# Side-chain changes in a minibinder against Mahella rubrerythrin

The binder covers a mostly helical surface of rubrerythrin from Mahella, where aromatic and methionine side chains lie beside charged residues and a short loop. It has 91 residues and meets this surface through its third and fourth helices and the loop between them.

Target sequence: MYADKSDLVRRIREAMEGERHDAAFYAVLIEMAPPEDKDIIKGIREDELKHYRMFSDMYTYLTGSSISVPEPEISPPKSYKDGLASAIMGETNAVEEYRIILIEAPFWYMKNWMYIIVTDEQKHADRFNMLYSRA

Starting binder sequence: MSEEARRTWERYFREMLDALEESEDVDEAFARVYALMKRLAREAESERAADIANLFRDRFGEYRASGFINPENLETLVHFYAEAIRNALEQ

Co-folded model of the target and the binder:
């Protein structure tokens, strides 16, 4: 069994990059979305911004330092429905990836925050699927 | 010497946890904990610890504004940033 601080730090940094990507991608989806869908996606994007901050808190805890990960440039998907499908896959993949962080986290307060993040990602996948089904 | 620095951090951390338990609301608890973090950073003459204390303040404000803060989440945040200060002081 080999789990050390460097692996956990790496996973958290990768998660921060993923959250920045998702926040940028969902901004593109919001612009493409019909009016009735926009507020739902905005709420999901606000959660991604919160998750970035929560991962950043854990990074600062583990390293004693902070880093800033910029939002990337996003090419729009071919259609709104294709974008929603990509979002569903990204959110469900995140559930799997973040569950590893939850399991490896050594302290109750890290596990507490990972539980919040993981369950939010599943909630987002459900909401994107609802939008997908009516798109 | 390293032992003395760790005992000092442990004393401040105990006071932070006491503030969480004794305060009437999250805003009072935050104000007391933040003051303790700043005092520790000044006593240790650590710019990094001071920066971390200010990051704690900023993050509390963001979480408070979004309705995320409750006593449990504030305690979690205190754990993250108190430990980050300890790590910074050991470097």
């Amino acid at each position: 069994m080999y789990a050390d601080k460097s692996d956990l730090v790496r996973r958290i940094r990768e998660a921060m990059e993923g959250e920045r990507h998702d926040a940028a991608f969902y901004a593109v989806l919001i612009e493409m979305a019909p009016p009735e869908d926009k507020d739902i996606i905005k709420g999901i994007r606000e959660d991604e911004l919160k998750h970035y901050r929560m991962f950043s808190d854990m990074y600062t805890y583990l390293t004693g330092s902070s880093i800033s990960v910029p939002e990337p440039e996003i090419s729009p998907p071919k259609s709104y429905k294709d974008g929603l499908a990509s979002a569903i896959m990204g959110e469900t993949n995140a559930v799997e990836e973040y569950r590893i962080i939850l399991i490896e986290a050594p302290f109750w307060y890290m596990k507490n925050w990972m539980y919040i993040i993981v369950t939010d990602e599943q909630k987002h996948a459900d909401r994107f699927n609802m939008l997908y089904s009516r798109a | 010497m390293s032992e003395e620095a760790r005992r000092t951090w442990e004393r401040y951390f105990r006071e932070m946890l006491d503030a969480l338990e004794e305060s009437e609301d999250v805003d009072e608890a935050f104000a007391r904990v933040y003051a303790l973090m700043k005092r520790l950073a000044r006593e240790a003459e650590s710019e990094r610890a001071a920066d971390i204390a200010n990051l704690f303040r900023d993050r509390f404000g963001e979480y408070r504004a979004s309705g995320f803060i409750n006593p449990e989440n504030l305690e979690t945040l205190v754990h993250f940033y108190a430990e980050a200060i300890r790590n910074a002081l050991e470097q």

The structures and outcomes described here are computed and have not been verified by measurement. Each design is made from, and compared with, the working design, meaning the best one so far.

## Design 1: Glu62Gly

Glu62, in binder helix 3, lies against target Arg53 and forms a salt bridge with it. Glu62Gly is predicted to disfavor binding strongly and is set aside. The model finds no reliable placement for the binder. Glycine removes the charge pair and may also loosen the helix.

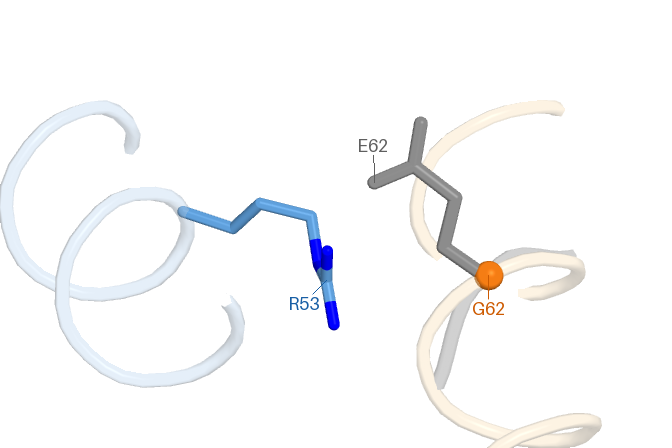
Close-up of Glu62Gly near target Arg53, with the old side chain in gray, the new one in orange and target residues in blue. These views use one predicted model apiece and draw its polar contacts as dashes; the discussion ignores those that don't recur across predictions.

## Design 2: Arg48Met

Arg48, in binder helix 3, hydrogen-bonds to target Ser65 and the backbone of Gly64. If Arg48Met is introduced, the predicted verdict is impairment, so arginine stays. The binding mode becomes uncertain. Methionine cannot donate these hydrogen bonds, which may matter at this stage.

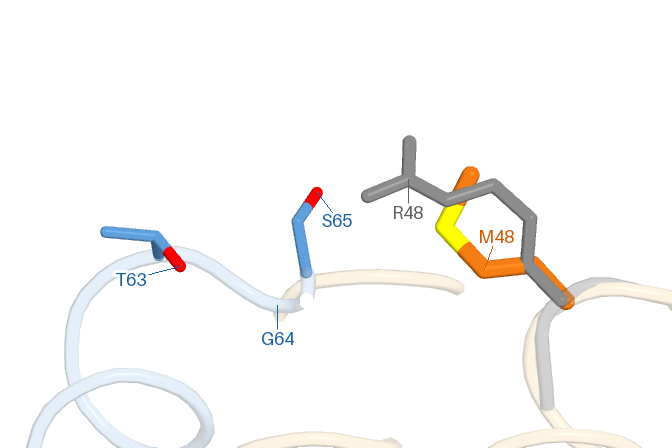
Arg48Met near target Thr63, Gly64 and Ser65, with the variant superimposed on the earlier design's pose.

## Design 3: Glu83Ile

Glu83, in binder helix 4, rests against target Tyr61. For the Glu83Ile variant, the predicted strength of binding grows, and it becomes the working design. Isoleucine keeps the Tyr61 contact and also reaches target Phe107, while binder Glu75 and His79 lose touch with target Trp108. A nonpolar side chain probably suits these aromatic rings better than a carboxylate, which is costly to shield from water.

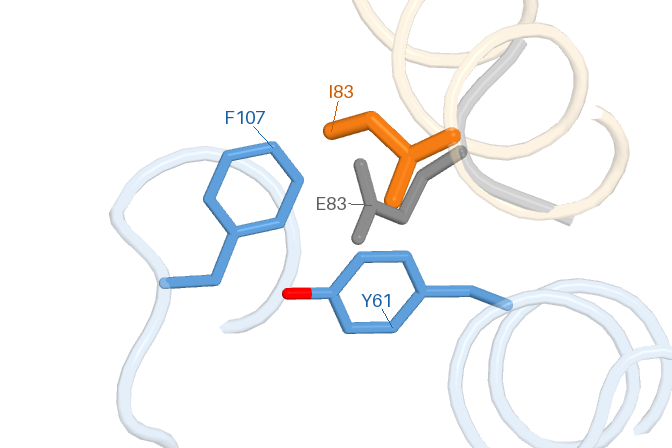
Glu83Ile with target Tyr61 and Phe107.

## Design 4: Ile52Asn

Ile52, in binder helix 3, sits against Gly64 in the target's loop. With Ile52Asn, modelled affinity worsens sharply, and the change is dropped. Asparagine hydrogen-bonds to the Gly64 backbone, and binder Phe56 gains contacts with target Asp57, Thr60 and Tyr61. However, binder Arg59, Glu62 and Tyr63 each lose an interaction with target Arg53. Helix 3 appears to settle differently, at a cost the new hydrogen bond does not repay.

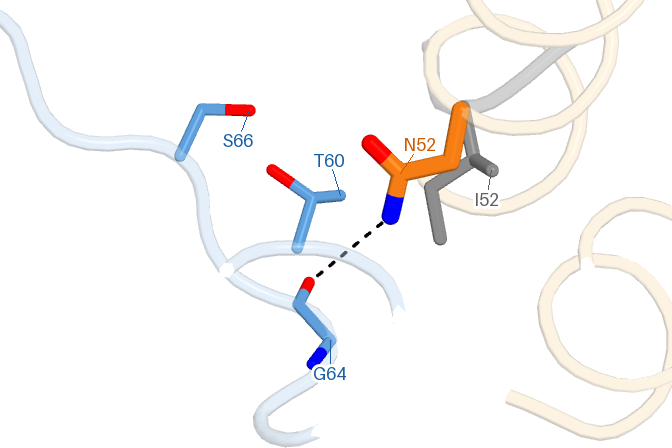
Ile52Asn with target Thr60, Gly64 and Ser66.

## Design 5: Thr76Val and His79Leu

In binder helix 4, Thr76 contacts target Tyr109 and Trp113, and His79 contacts target Phe107 and Tyr109. The double mutant is classed as strongly affinity-reducing in the prediction and is not kept. No dependable arrangement of the complex emerges. Both changes remove polar groups, so this aromatic patch may need more than hydrophobicity, although neither change can be blamed individually.

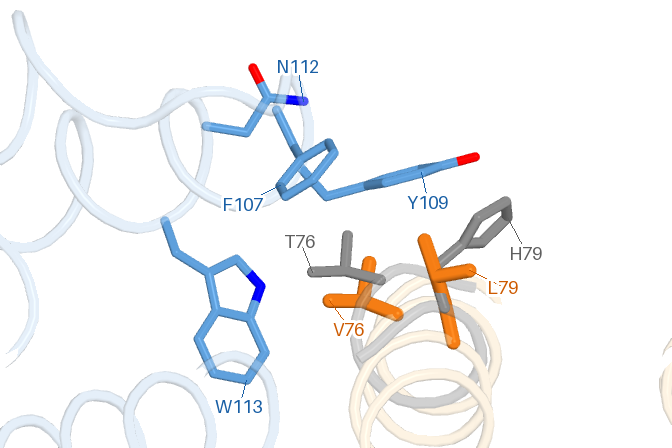
Thr76Val and His79Leu with target Phe107, Tyr109, Asn112 and Trp113.

## Design 6: Tyr63Lys

Tyr63, in binder helix 3, lies against target Arg53, Met54 and Asp57, hydrogen-bonding to Asp57 and the Met54 backbone. Tyr63Lys is expected to disfavor binding heavily, and tyrosine is retained. The model cannot dock the variant with confidence. Lysine could in principle pair with Asp57, but it lacks the ring's broad surface and would bring positive charge near Arg53.

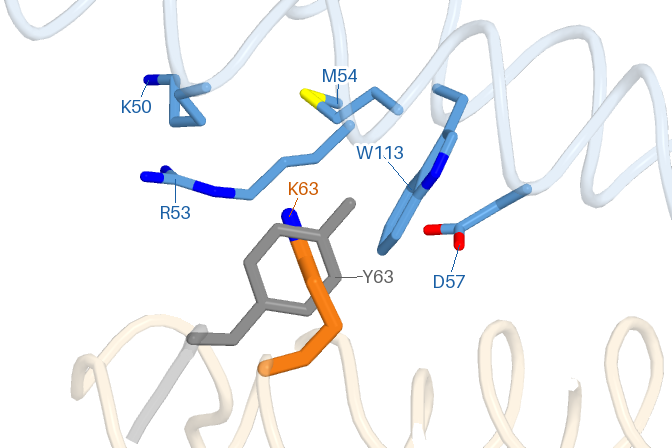
Tyr63Lys, superimposed on the earlier design's pose, with target Lys50, Arg53, Met54, Asp57 and Trp113.

## Design 7: Phe68Tyr and His79Tyr

Phe68, in the binder's loop, nestles against target Lys50, Met54, Trp113 and Ile116, while binder His79 meets target Phe107 and Tyr109. If both become tyrosine, the computed verdict is severe impairment, and the pair is discarded. The binder's position is left unresolved. A hydroxyl may fit poorly in the largely nonpolar site of Phe68, or the bigger ring may crowd position 79; this design cannot distinguish the two.

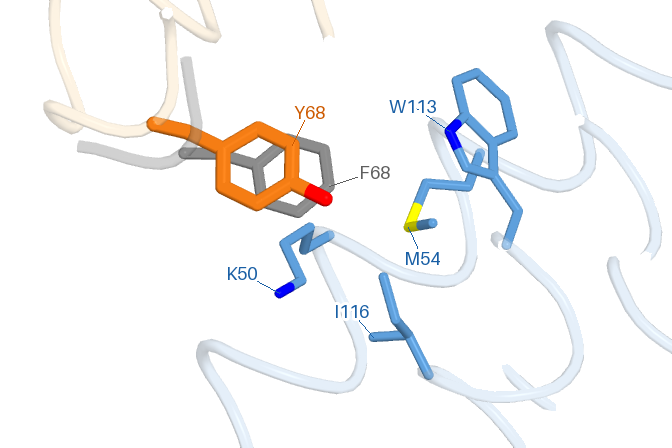
Phe68Tyr with target Lys50, Met54, Trp113 and Ile116.

## Design 8: Asn87Arg

Asn87, near the end of binder helix 4, hydrogen-bonds to the backbone of target Tyr61. For the Asn87Arg variant, predicted binding strength grows substantially, making it the working design. Arginine keeps that bond and extends to lie against target Gly64. Binder Asn73 also gains a hydrogen bond to target Trp113, and binder Gln91 gains one to the target's Thr63 backbone. Arginine's reach and hydrogen-bond donors probably suit the backbone carbonyls where this target helix ends, outweighing the like charge of nearby target Lys5.

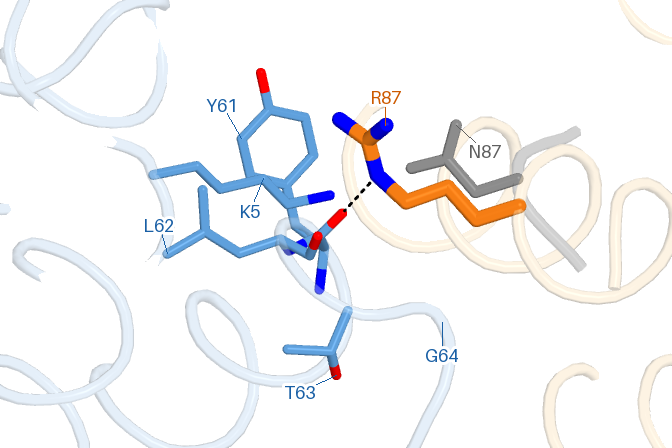
Asn87Arg with target Lys5, Tyr61, Leu62, Thr63 and Gly64.

## Design 9: Phe80Tyr

Phe80, in binder helix 4, is surrounded by target Asp57, Met58, Tyr61, Phe107, Tyr109, Met110 and Trp113. With Phe80Tyr, computed affinity falls steeply, so phenylalanine stays. The model yields no trustworthy binding mode. The only addition is a hydroxyl, which suggests that this mostly hydrophobic pocket has no room or no hydrogen-bond partner for it.

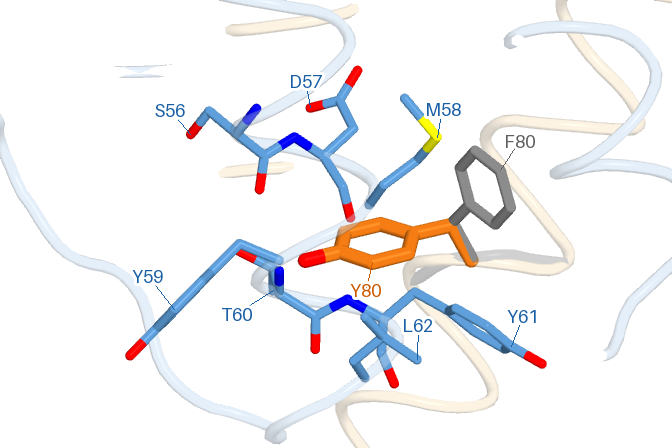
Phe80Tyr, superimposed on the earlier design's pose, with target residues Ser56 through Leu62.

## Design 10: Arg87Lys and Ala88Glu

In binder helix 4, Arg87 bonds to the backbone of target Tyr61 and lies against target Gly64, which Ala88 only grazes. Together, Arg87Lys and Ala88Glu are predicted to be affinity-reducing and are not adopted. Lysine touches target Leu62 and remains near Lys5 but lacks the backbone bond, while Glu88 finds no lasting partner. Binder Arg48 and Gln91 also lose their hydrogen bonds to the target. Positive charge alone may be insufficient at position 87, though the glutamate could share responsibility.

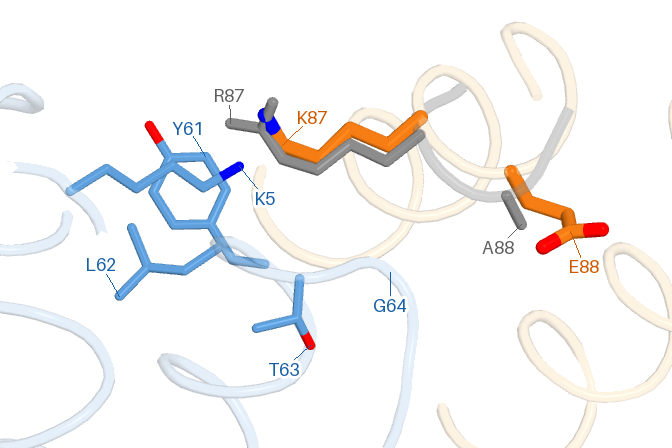
Arg87Lys and Ala88Glu with target Lys5, Tyr61, Leu62, Thr63 and Gly64.

## Design 11: His79Glu and Ile83Val

Binder His79 and Ile83, a turn apart in helix 4, both contact target Phe107, and also touch target Tyr109 and Tyr61, respectively. His79Glu with Ile83Val strongly disfavors binding in the model, and neither is carried forward. The binder shifts, and neither new residue holds a stable contact. Binder Arg59 loses its salt bridge to target Asp57, and binder Arg48 loses its bonds to the target loop. A new charge and a shorter side chain together probably cover the aromatic patch poorly.

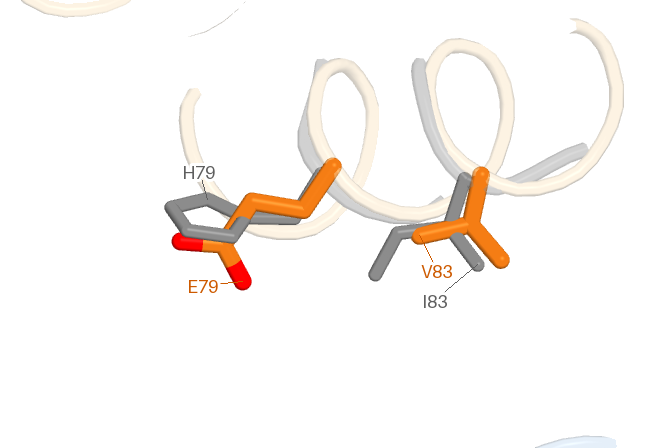
His79Glu and Ile83Val, with the earlier binder superimposed on this design's pose and no target residues drawn.

## Design 12: Glu47Arg and Ser66Asp

In binder helix 3, Glu47 has no persistent contact with the target, and Ser66 just brushes target Arg53. If Glu47Arg and Ser66Asp are introduced, the predicted verdict is improvement, and both enter the working design. Asp66 forms a salt bridge with Arg53, alongside that of binder Glu62, while Arg47 stays clear of the target. The new charge pair is a plausible cause, but it is not tested alone. Binder Arg48 loses its bonds to target Gly64 and Ser65, so these appear dispensable here.

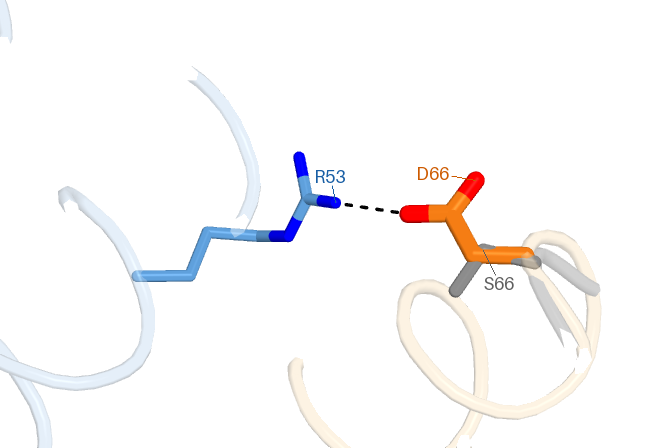
Binder Ser66Asp with target Arg53.

## Design 13: Leu55Ile

Leu55, in binder helix 3, makes only glancing contact with the target's Ser66. For the Leu55Ile variant, expected binding strength shrinks, and leucine is kept. Isoleucine touches that serine just as lightly. Binder Arg48 regains its bond to target Ser65, while binder Asn73 loses its bond to target Trp113. The local contacts do not explain the result, though branching nearer the backbone may disturb the binder's own packing.

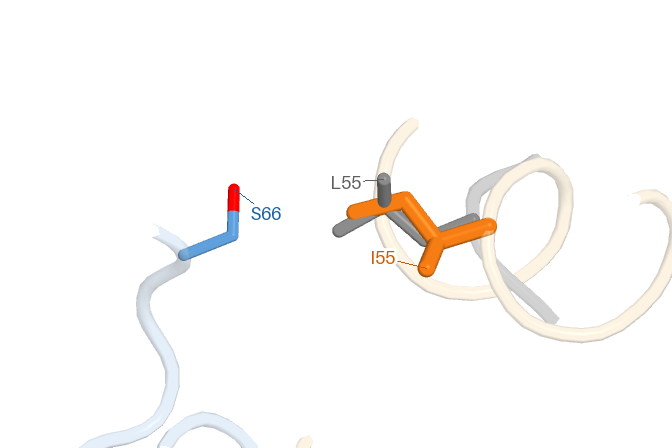
Leu55Ile with target Ser66.

## Design 14: Ala5Ser and Ala84Gly

Ala5, in binder helix 1, makes no sustained target contact, whereas Ala84, in helix 4, rests against target Thr60. With Ala5Ser and Ala84Gly, predicted affinity worsens greatly, and both are dropped. Ser5 remains off the interface, and Gly84 merely skims target Tyr61. Binder Arg59 and Tyr63 lose hydrogen bonds to the target's Arg53 backbone, and binder Asn73 loses its bond to target Trp113. Glycine may leave a gap and weaken helix 4, but an effect of Ser5 on the fold cannot be excluded.

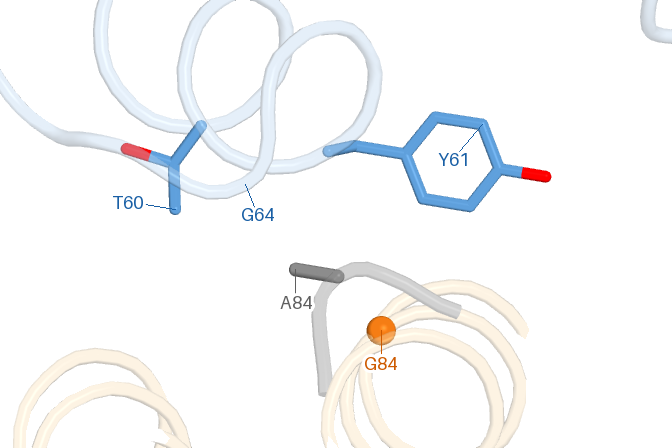
Ala84Gly with target Thr60, Tyr61 and Gly64.

## Design 15: Glu62Asp and Asn73Asp

Binder Glu62 contacts and pairs with target Arg53, and Asn73, in binder helix 4, hydrogen-bonds to target Trp113. The double aspartate mutant is classed as strongly affinity-reducing by the model and is set aside. Its placement on the target is uncertain. Asp62 keeps the charge but may be too short, and Asp73 adds a charge near an aromatic surface. Either could account for the loss.

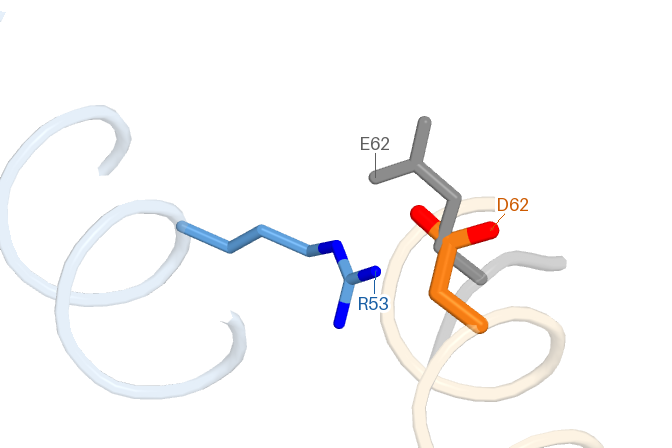
Glu62Asp with target Arg53.

## Design 16: Leu55Ile and Ile83Glu

Binder Leu55 lightly touches target Ser66, and binder Ile83 lies against target Tyr61 and Phe107. Leu55Ile with Ile83Glu is predicted to disfavor binding markedly, leaving the working design unchanged. No well-defined complex is obtained. Leu55Ile alone has a milder predicted cost, so returning a carboxylate to the aromatic patch probably adds to the damage, consistent with design 3.

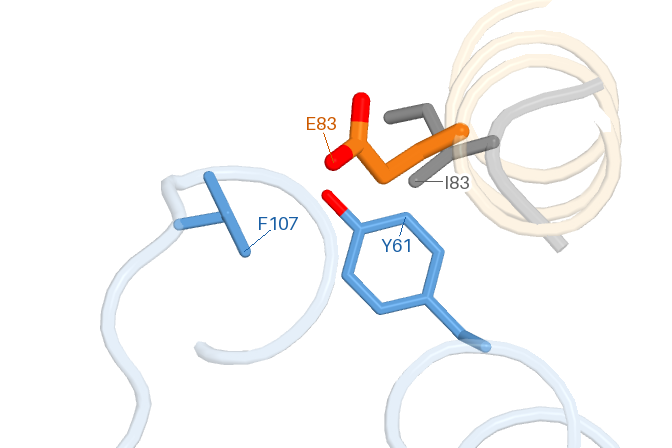
Ile83Glu with target Tyr61 and Phe107.

## The final design and what this target favors

The best overall is design 12, which carries Glu47Arg, Ser66Asp, Glu83Ile and Asn87Arg. Its interface is modelled with confidence, and its predicted binding is far better than that of the starting binder.

Final binder sequence: MSEEARRTWERYFREMLDALEESEDVDEAFARVYALMKRLAREAESRRAADIANLFRDRFGEYRADGFINPENLETLVHFYAIAIRRALEQ

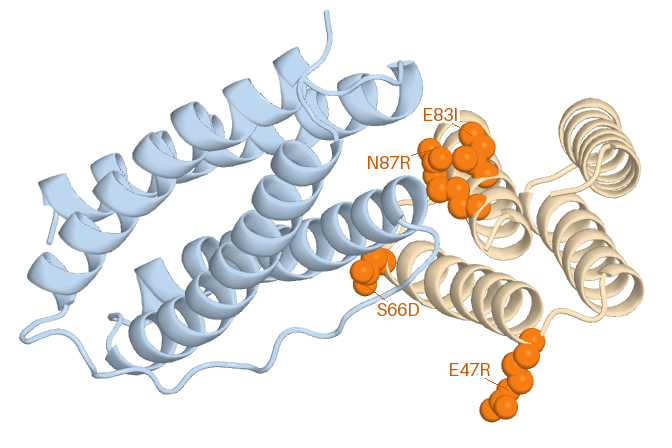
The whole final complex, with the target in pale blue, the binder in pale orange and the side chains that differ from the start as orange spheres.

The predictions favor a nonpolar center, with binder Phe80 in the target's aromatic and methionine pocket and binder Ile83 against target Tyr61 and Phe107. Binder Phe68, Thr76, His79 and Ala84 surround this center and seem worth preserving, although they are changed only in pairs.

Around it, the predictions favor well-matched polar groups. Binder Tyr63 offers both a ring and hydrogen bonding beside target Met54 and Asp57, and binder Arg59 and Tyr81 also engage Asp57. Target Arg53 is best met by acidic side chains, glutamate at binder position 62 and probably aspartate at 66. At binder position 87, arginine suits the target backbone around Tyr61 and Leu62.

The predictions argue against a hydroxyl at binder position 80, a carboxylate at 83, lysine at 63 and glycine at 62. They also disfavor Arg48Met, Ile52Asn and Leu55Ile, which suggests caution even at the edge of the interface, where a new hydrogen bond or a seemingly conservative change can cost contacts elsewhere.